# Shaping a minibinder for Plasmodium IF-3

Target, translation initiation factor IF-3 from Plasmodium (possibly a single domain): MKQLKMKSENKTVKQLRITPRIGANDLLIKINSAKQFLIGRHRVKFILTLKGREYTNIENVKKIFNKISEELKPYGNSETMRHSGNVVSQLFNLKAKKKN

Starting binder, 64 residues: SEYEELRRELRRVLRELERAIREAGSNVEEEVYDVANIAKATLREGDPDLIRAMIRNIREILDN

Predicted structure:
Amino acid sequence: MKQLKMKSENKTVKQLRITPRIGANDLLIKINSAKQFLIGRHRVKFILTLKGREYTNIENVKKIFNKISEELKPYGNSETMRHSGNVVSQLFNLKAKKKN
Amino acid sequence: SEYEELRRELRRVLRELERAIREAGSNVEEEVYDVANIAKATLREGDPDLIRAMIRNIREILDN
Repeated sequence: MKQLKMKSENKTVKQLRITPRIGANDLLIKINSAKQFLIGRHRVKFILTLKGREYTNIENVKKIFNKISEELKPYGNSETMRHSGNVVSQLFNLKAKKKN
Repeated sequence: SEYEELRRELRRVLRELERAIREAGSNVEEEVYDVANIAKATLREGDPDLIRAMIRNIREILDN
């Protein structure tokens, strides 16, 4: 009996850059791009760079990443959000669901 | 419409994939289950480009 398996293809990490002031429509466009990459079996990394006084908007940044995670939940798993210097990022991977 | 035709095709290939998963039992690569779940989400909320990509992925699994 033949095994059900994915075809082989080049897998990379796709980067999507966002800002704390990203508009709702622009964010949905980025999220849709992430969905396409995850369907194509790529990993996706969202990168947000804080500038100047944007450090005072950390709660809004968390809300943005939470929305991204919720929207991508059917498509993949998030790794722990990373905050290093002025960069906040989060990596998204596909995960296996329950077998059988 | 073309959109409705795409959704109908995705539904058809998803049913085929779910049947193939049941028949293969333990002989299913873990990532195939991810495709099935993503296809369900794509059927609910996907635009035509996402639907086309998902149909292609499912067909490749079934033809593999």

The site on the target includes the N-terminal loop from Met1 to Lys7, the helical residues Asn32, Lys35, Gln36, Ile39, Pro74 and Tyr75, and further loop residues such as Arg41 and Lys95. All structures and binding effects described here are computed, not measured.

Each round makes one replacement in the parent, meaning the best binder so far.

## Round 1: p.Asp63Ala

Does the acidic side chain near the end of binder helix 3 matter?

Prediction: The variant ties with the parent, which stays. Asp63 only grazes target Lys2, and alanine makes no lasting contact, so the charge seems to contribute little.

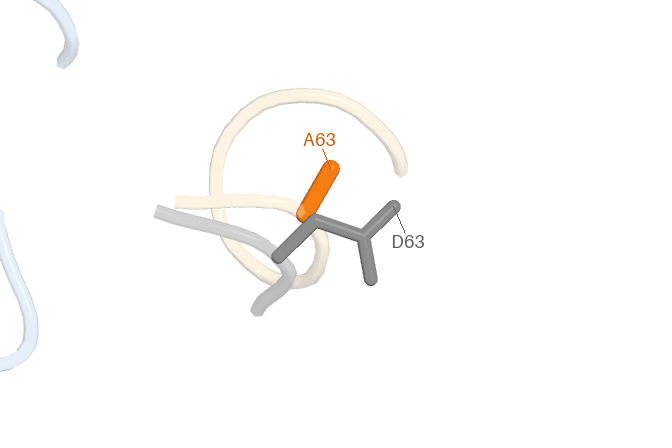
The p.Asp63Ala site, with no target residue near enough to draw; close-ups show old side chains in gray, new ones in orange and target residues in blue. Here and below, any dashes link polar atoms that lie close in one sampled model; a bond that most other predictions lack is treated as absent in the text.

## Round 2: p.Ala41Val

What does a larger, branched side chain do here in binder helix 2?

Prediction: The modelled interaction gets stronger, and this becomes the parent. Alanine rests against target Pro74 alone, while valine also reaches Tyr75. Its extra methyl groups probably cover more of the nonpolar surface of these two rings.

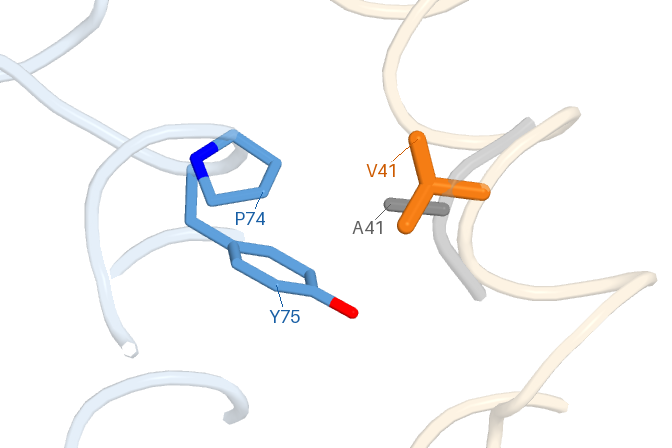
The p.Ala41Val replacement beside target Pro74 and Tyr75.

## Round 3: p.Glu30Lys

What follows from reversing this charge early in binder helix 2?

Prediction: The replacement is computed to be highly unfavorable and is dropped. Glu30 lies against target Lys98, whereas the lysine variant has no reliable placement on the target. Repulsion from this lysine-rich stretch is a likely cause.

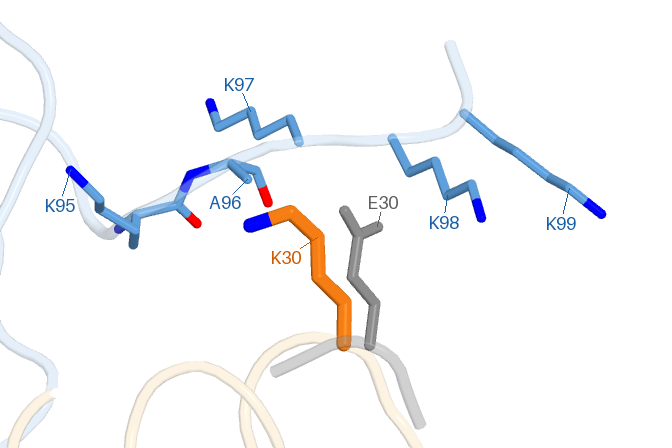
The p.Glu30Lys variant overlaid on the parent's pose, with target Lys95 through Lys99.

## Round 4: p.Glu30Asp

How does a shorter acid fare at the same position?

Prediction: It comes out level, so Glu30 remains. Aspartate trades the contact with target Lys98 for packing and a salt bridge with Lys97. Together, the two variants suggest that charge matters more here than reach.

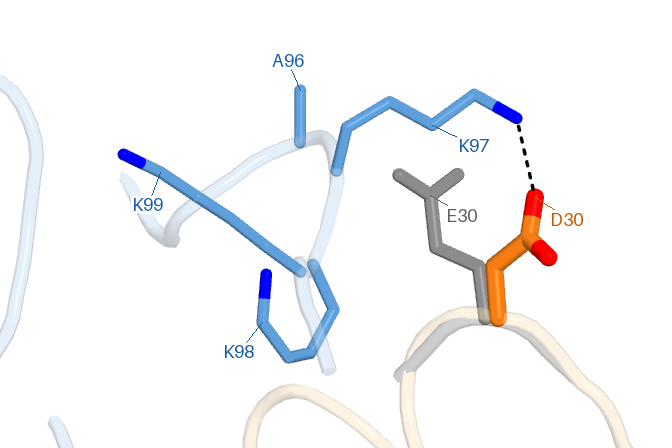
The p.Glu30Asp replacement near target Ala96 through Lys99.

## Round 5: p.Met54Ala

What happens when this methionine in binder helix 3 is trimmed?

Prediction: The variant is far inferior by the score and is discarded. Met54 leans on target Ile39, and with alanine no credible complex emerges. The long nonpolar side chain may fill space at the interface, support the binder's own helices, or both.

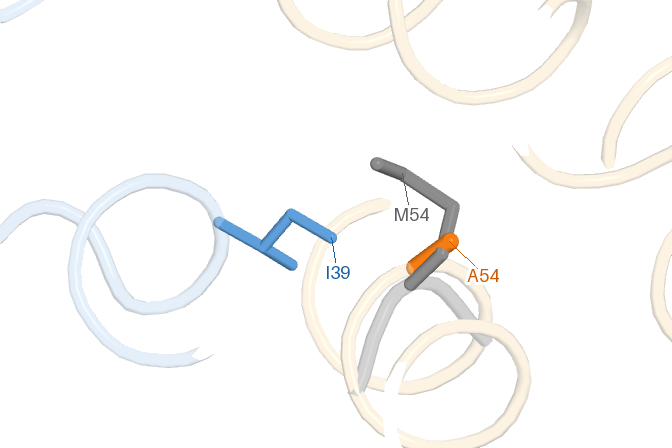
The p.Met54Ala variant overlaid on the parent's pose, with target Ile39.

## Round 6: p.Val32Thr

Can a hydroxyl stand in for a methyl group in binder helix 2?

Prediction: The modelled interaction gets weaker, so valine stays. Val32 sits against target Leu4 and Lys5. Threonine keeps the Leu4 contact and hydrogen bonds to its backbone, but loses Lys5, while binder Glu29 loses its bond to the backbone of target Met6. The new bond apparently fails to repay the disturbed fit.

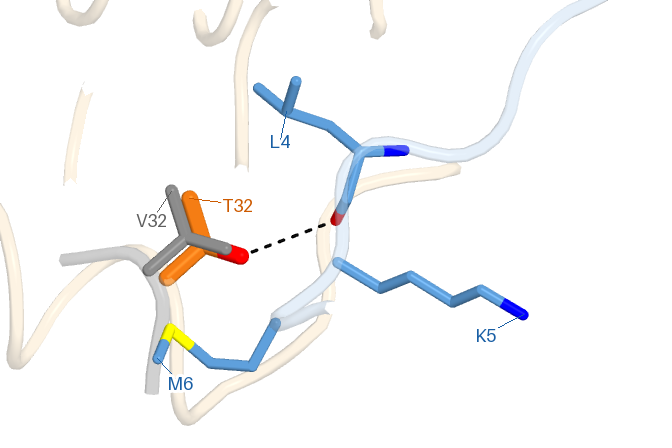
The p.Val32Thr replacement beside target Leu4, Lys5 and Met6.

## Round 7: p.Ile38Leu

Does the branching of this side chain in binder helix 2 make a difference?

Prediction: The two designs are about even, and isoleucine is retained. Ile38 contacts target Tyr75; leucine adds Pro74, and binder Asn57 gains contact with target Ile39. However, binder Val41 loses Pro74, and binder Glu31 loses its salt bridge to target Arg41. Gains and losses seem to cancel.

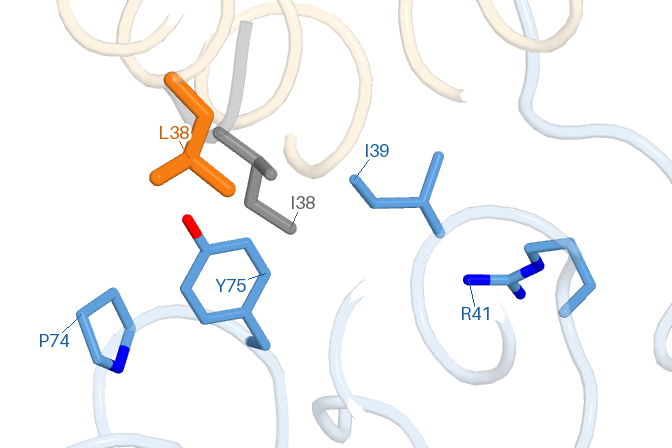
The p.Ile38Leu replacement with target Ile39, Arg41, Pro74 and Tyr75.

## Round 8: p.Glu29Val

What does valine do in the loop before binder helix 2?

Prediction: The outcome is essentially unchanged, as is the parent. Both residues touch target Lys5 and pair backbone to backbone with Leu4. Valine adds contact with Gln3 but gives up a hydrogen bond to the Met6 backbone, and binder Glu31 loses its bridge to target Arg41. The backbone pairing may be what counts most here.

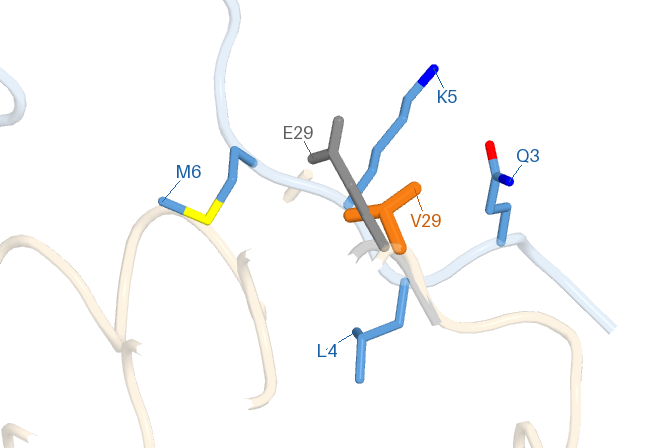
The p.Glu29Val replacement along target Gln3 through Met6.

## Round 9: p.Ala53Gly

Does a single methyl group in binder helix 3 matter?

Prediction: Glycine comes out far behind and is not kept. Ala53 only brushes target Ile39, yet without it the model finds no convincing pose. So faint a contact hardly explains this; glycine's flexibility may destabilize the helix.

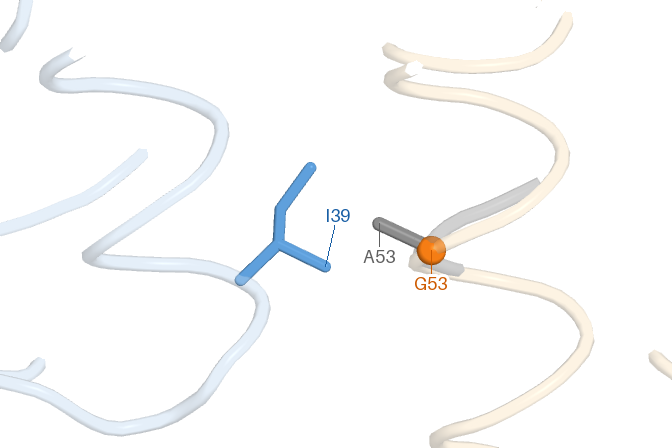
The p.Ala53Gly variant overlaid on the parent's pose, with target Ile39.

## Round 10: p.Leu50Asp

How does an acid fare in place of this leucine in binder helix 3?

Prediction: It is computed to be strongly unfavorable, so leucine stays. Leu50 nestles against target Lys35, Gln36 and Ile39, while the aspartate variant has no dependable pose. Even beside a lysine, shedding nonpolar contact and burying a charge is probably too costly.

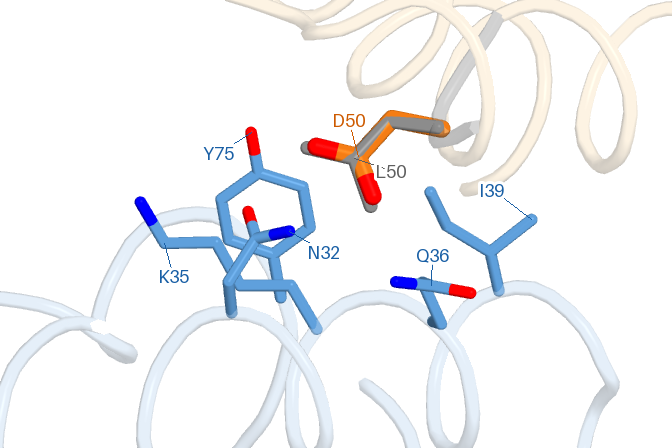
The p.Leu50Asp variant overlaid on the parent's pose, with target Asn32, Lys35, Gln36, Ile39 and Tyr75.

## Round 11: p.Glu31Arg

What does arginine do at this position in binder helix 2?

Prediction: The variant falls far behind the parent and is set aside. Glu31 touches target Met6 and forms salt bridges with Lys11 and Arg41. With arginine, the complex cannot be modelled with confidence. Rounds 7 and 8 tolerate losing the Arg41 bridge, so the larger problem is plausibly a bulky positive group among positive neighbors.

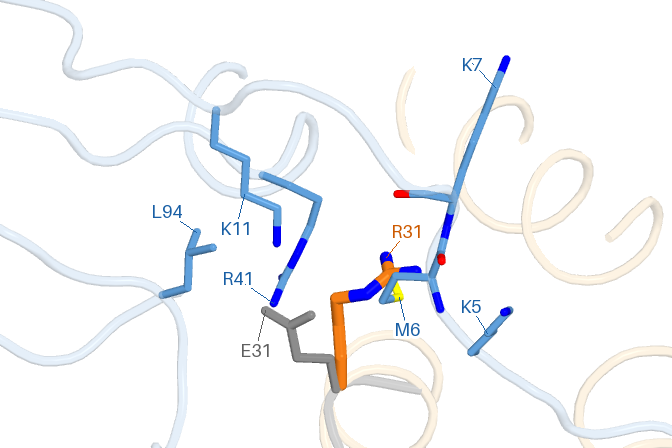
The p.Glu31Arg variant overlaid on the parent's pose, with target Lys5, Met6, Lys7, Lys11, Arg41 and Leu94.

## Round 12: p.Glu23Lys

What about a charge reversal in binder helix 1?

Prediction: The replacement is neutral and is not carried forward. Either side chain just skims target Met1. Unlike binder positions 30 and 31, this one seems too peripheral for charge to matter.

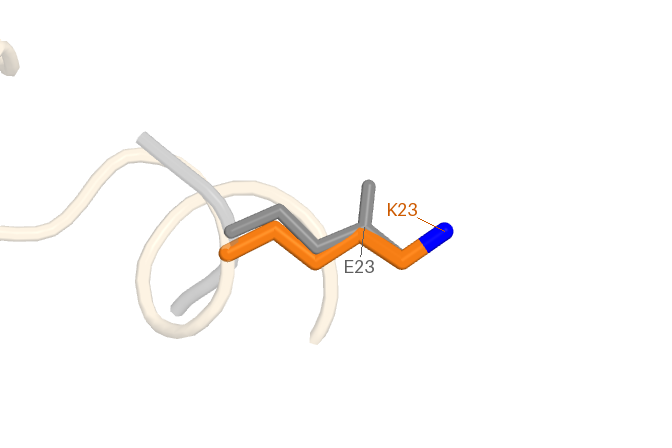
The p.Glu23Lys site, with no target residue near enough to draw.

## Round 13: p.Val35Gln

How does a longer, polar side chain fare here in binder helix 2?

Prediction: Glutamine is superior by the score and enters the parent. Like valine, it lies against target Met6. Meanwhile, target Ile39 gains contact with binder Ile38 and loses it with binder Met54. A shift in packing may help, but the contacts offer no clear explanation.

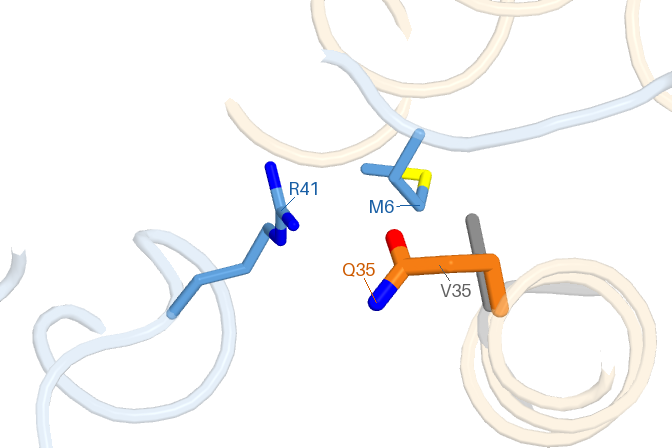
The p.Val35Gln replacement near target Met6 and Arg41.

## Round 14: p.Asn64Ser

What does shortening the binder's C-terminal side chain do?

Prediction: Neither design pulls ahead, so asparagine remains. Asn64 hydrogen bonds to the backbone of target Lys5, whereas serine bonds through its own backbone to Lys2. The chain end appears able to exchange one bond for another.

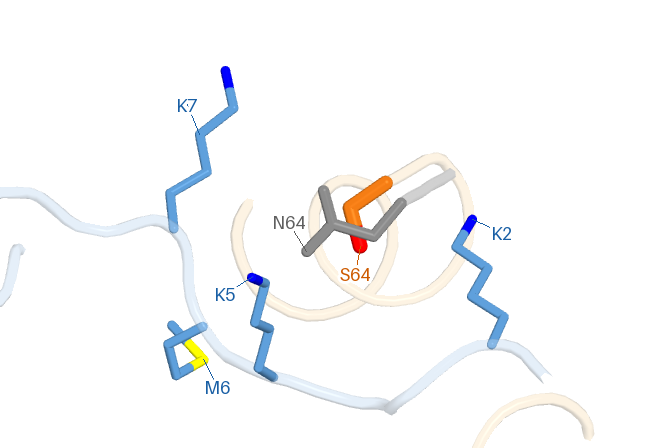
The p.Asn64Ser replacement near target Lys2, Lys5, Met6 and Lys7.

## Round 15: p.Asp34Phe

What happens when an aromatic ring replaces this acid in binder helix 2?

Prediction: The modelled interaction gets much weaker, and aspartate is kept. Asp34 rests against target Lys95. Phenylalanine reaches Tyr75 and Leu94 as well, but binder Glu45 loses a salt bridge to target Lys35. The ring may nudge the helix, and it removes a negative charge beside the target's lysines.

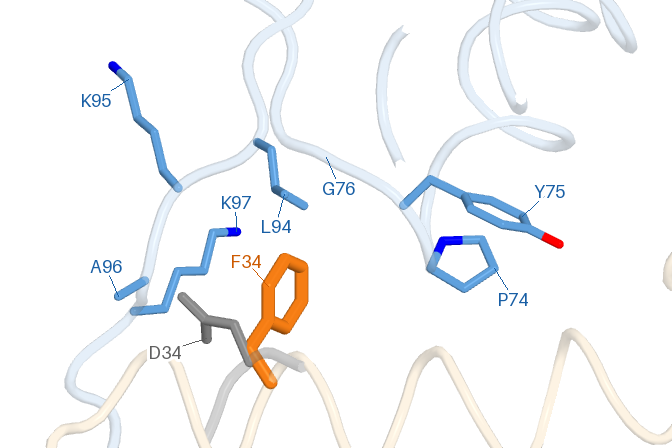
The p.Asp34Phe replacement with target Pro74 through Gly76 and Leu94 through Lys97.

## Round 16: p.Asn57Ala

What follows from removing this amide in binder helix 3?

Prediction: Alanine comes out ahead and joins the parent. Asn57 touches target Met6 and hydrogen bonds to the Ile39 backbone, while alanine only grazes Ile39. Binder Gln35 now takes over bonding to that backbone, Met54 regains target Ile39, and Leu50 reaches target Tyr75, though Glu31 loses its bridge to target Arg41. The smaller residue probably lets its neighbors settle closer.

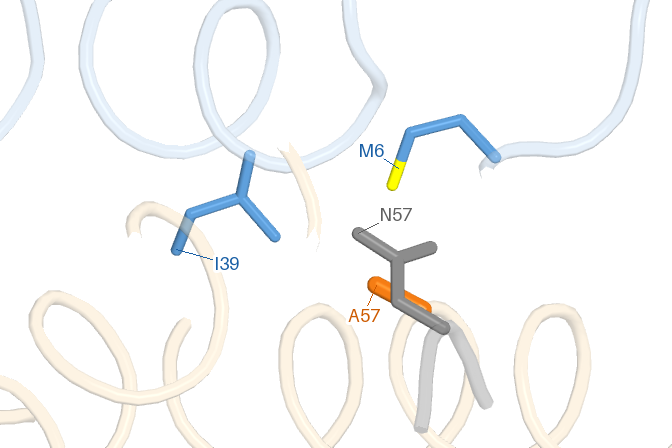
The p.Asn57Ala replacement near target Met6 and Ile39.

## The resulting design

The best design carries p.Val35Gln+p.Ala41Val+p.Asn57Ala. It is far superior to the start by the score, and its interface is predicted with confidence.

Final binder: SEYEELRRELRRVLRELERAIREAGSNVEEEVYDQANIAKVTLREGDPDLIRAMIRAIREILDN

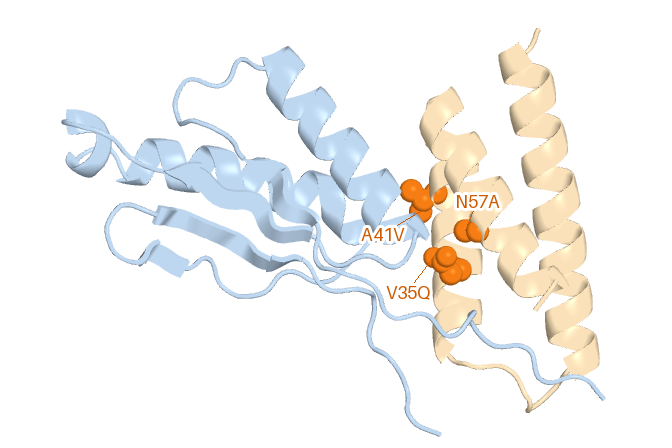
The final complex, with the target pale blue, the binder pale orange and the replaced side chains as orange spheres.

## What does this target want from a binder?

The predictions favor a nonpolar grip on the target's N-terminal loop. Binder Ala20, Ile21, Val28, Val32 and Ile61 gather around target Leu4, while binder residues 27 and 29 pair with its backbone.

They also favor nonpolar cover for target Ile39, Pro74 and Tyr75, supplied by binder Val41, Leu50, Met54 and isoleucine or leucine at 38. Binder Gln35 with a small Ala57 preserves a hydrogen bond to the target's Ile39 backbone, although Ala57 is tried only alongside Gln35.

Facing the target's basic loops, the models prefer acids at binder positions 30, 31 and 34. Positions 23, 63 and 64 tolerate the replacements tried. The changes to avoid, by these predictions, are positive charge at 30 or 31, threonine at 32, phenylalanine at 34, aspartate at 50, glycine at 53 and alanine at 54.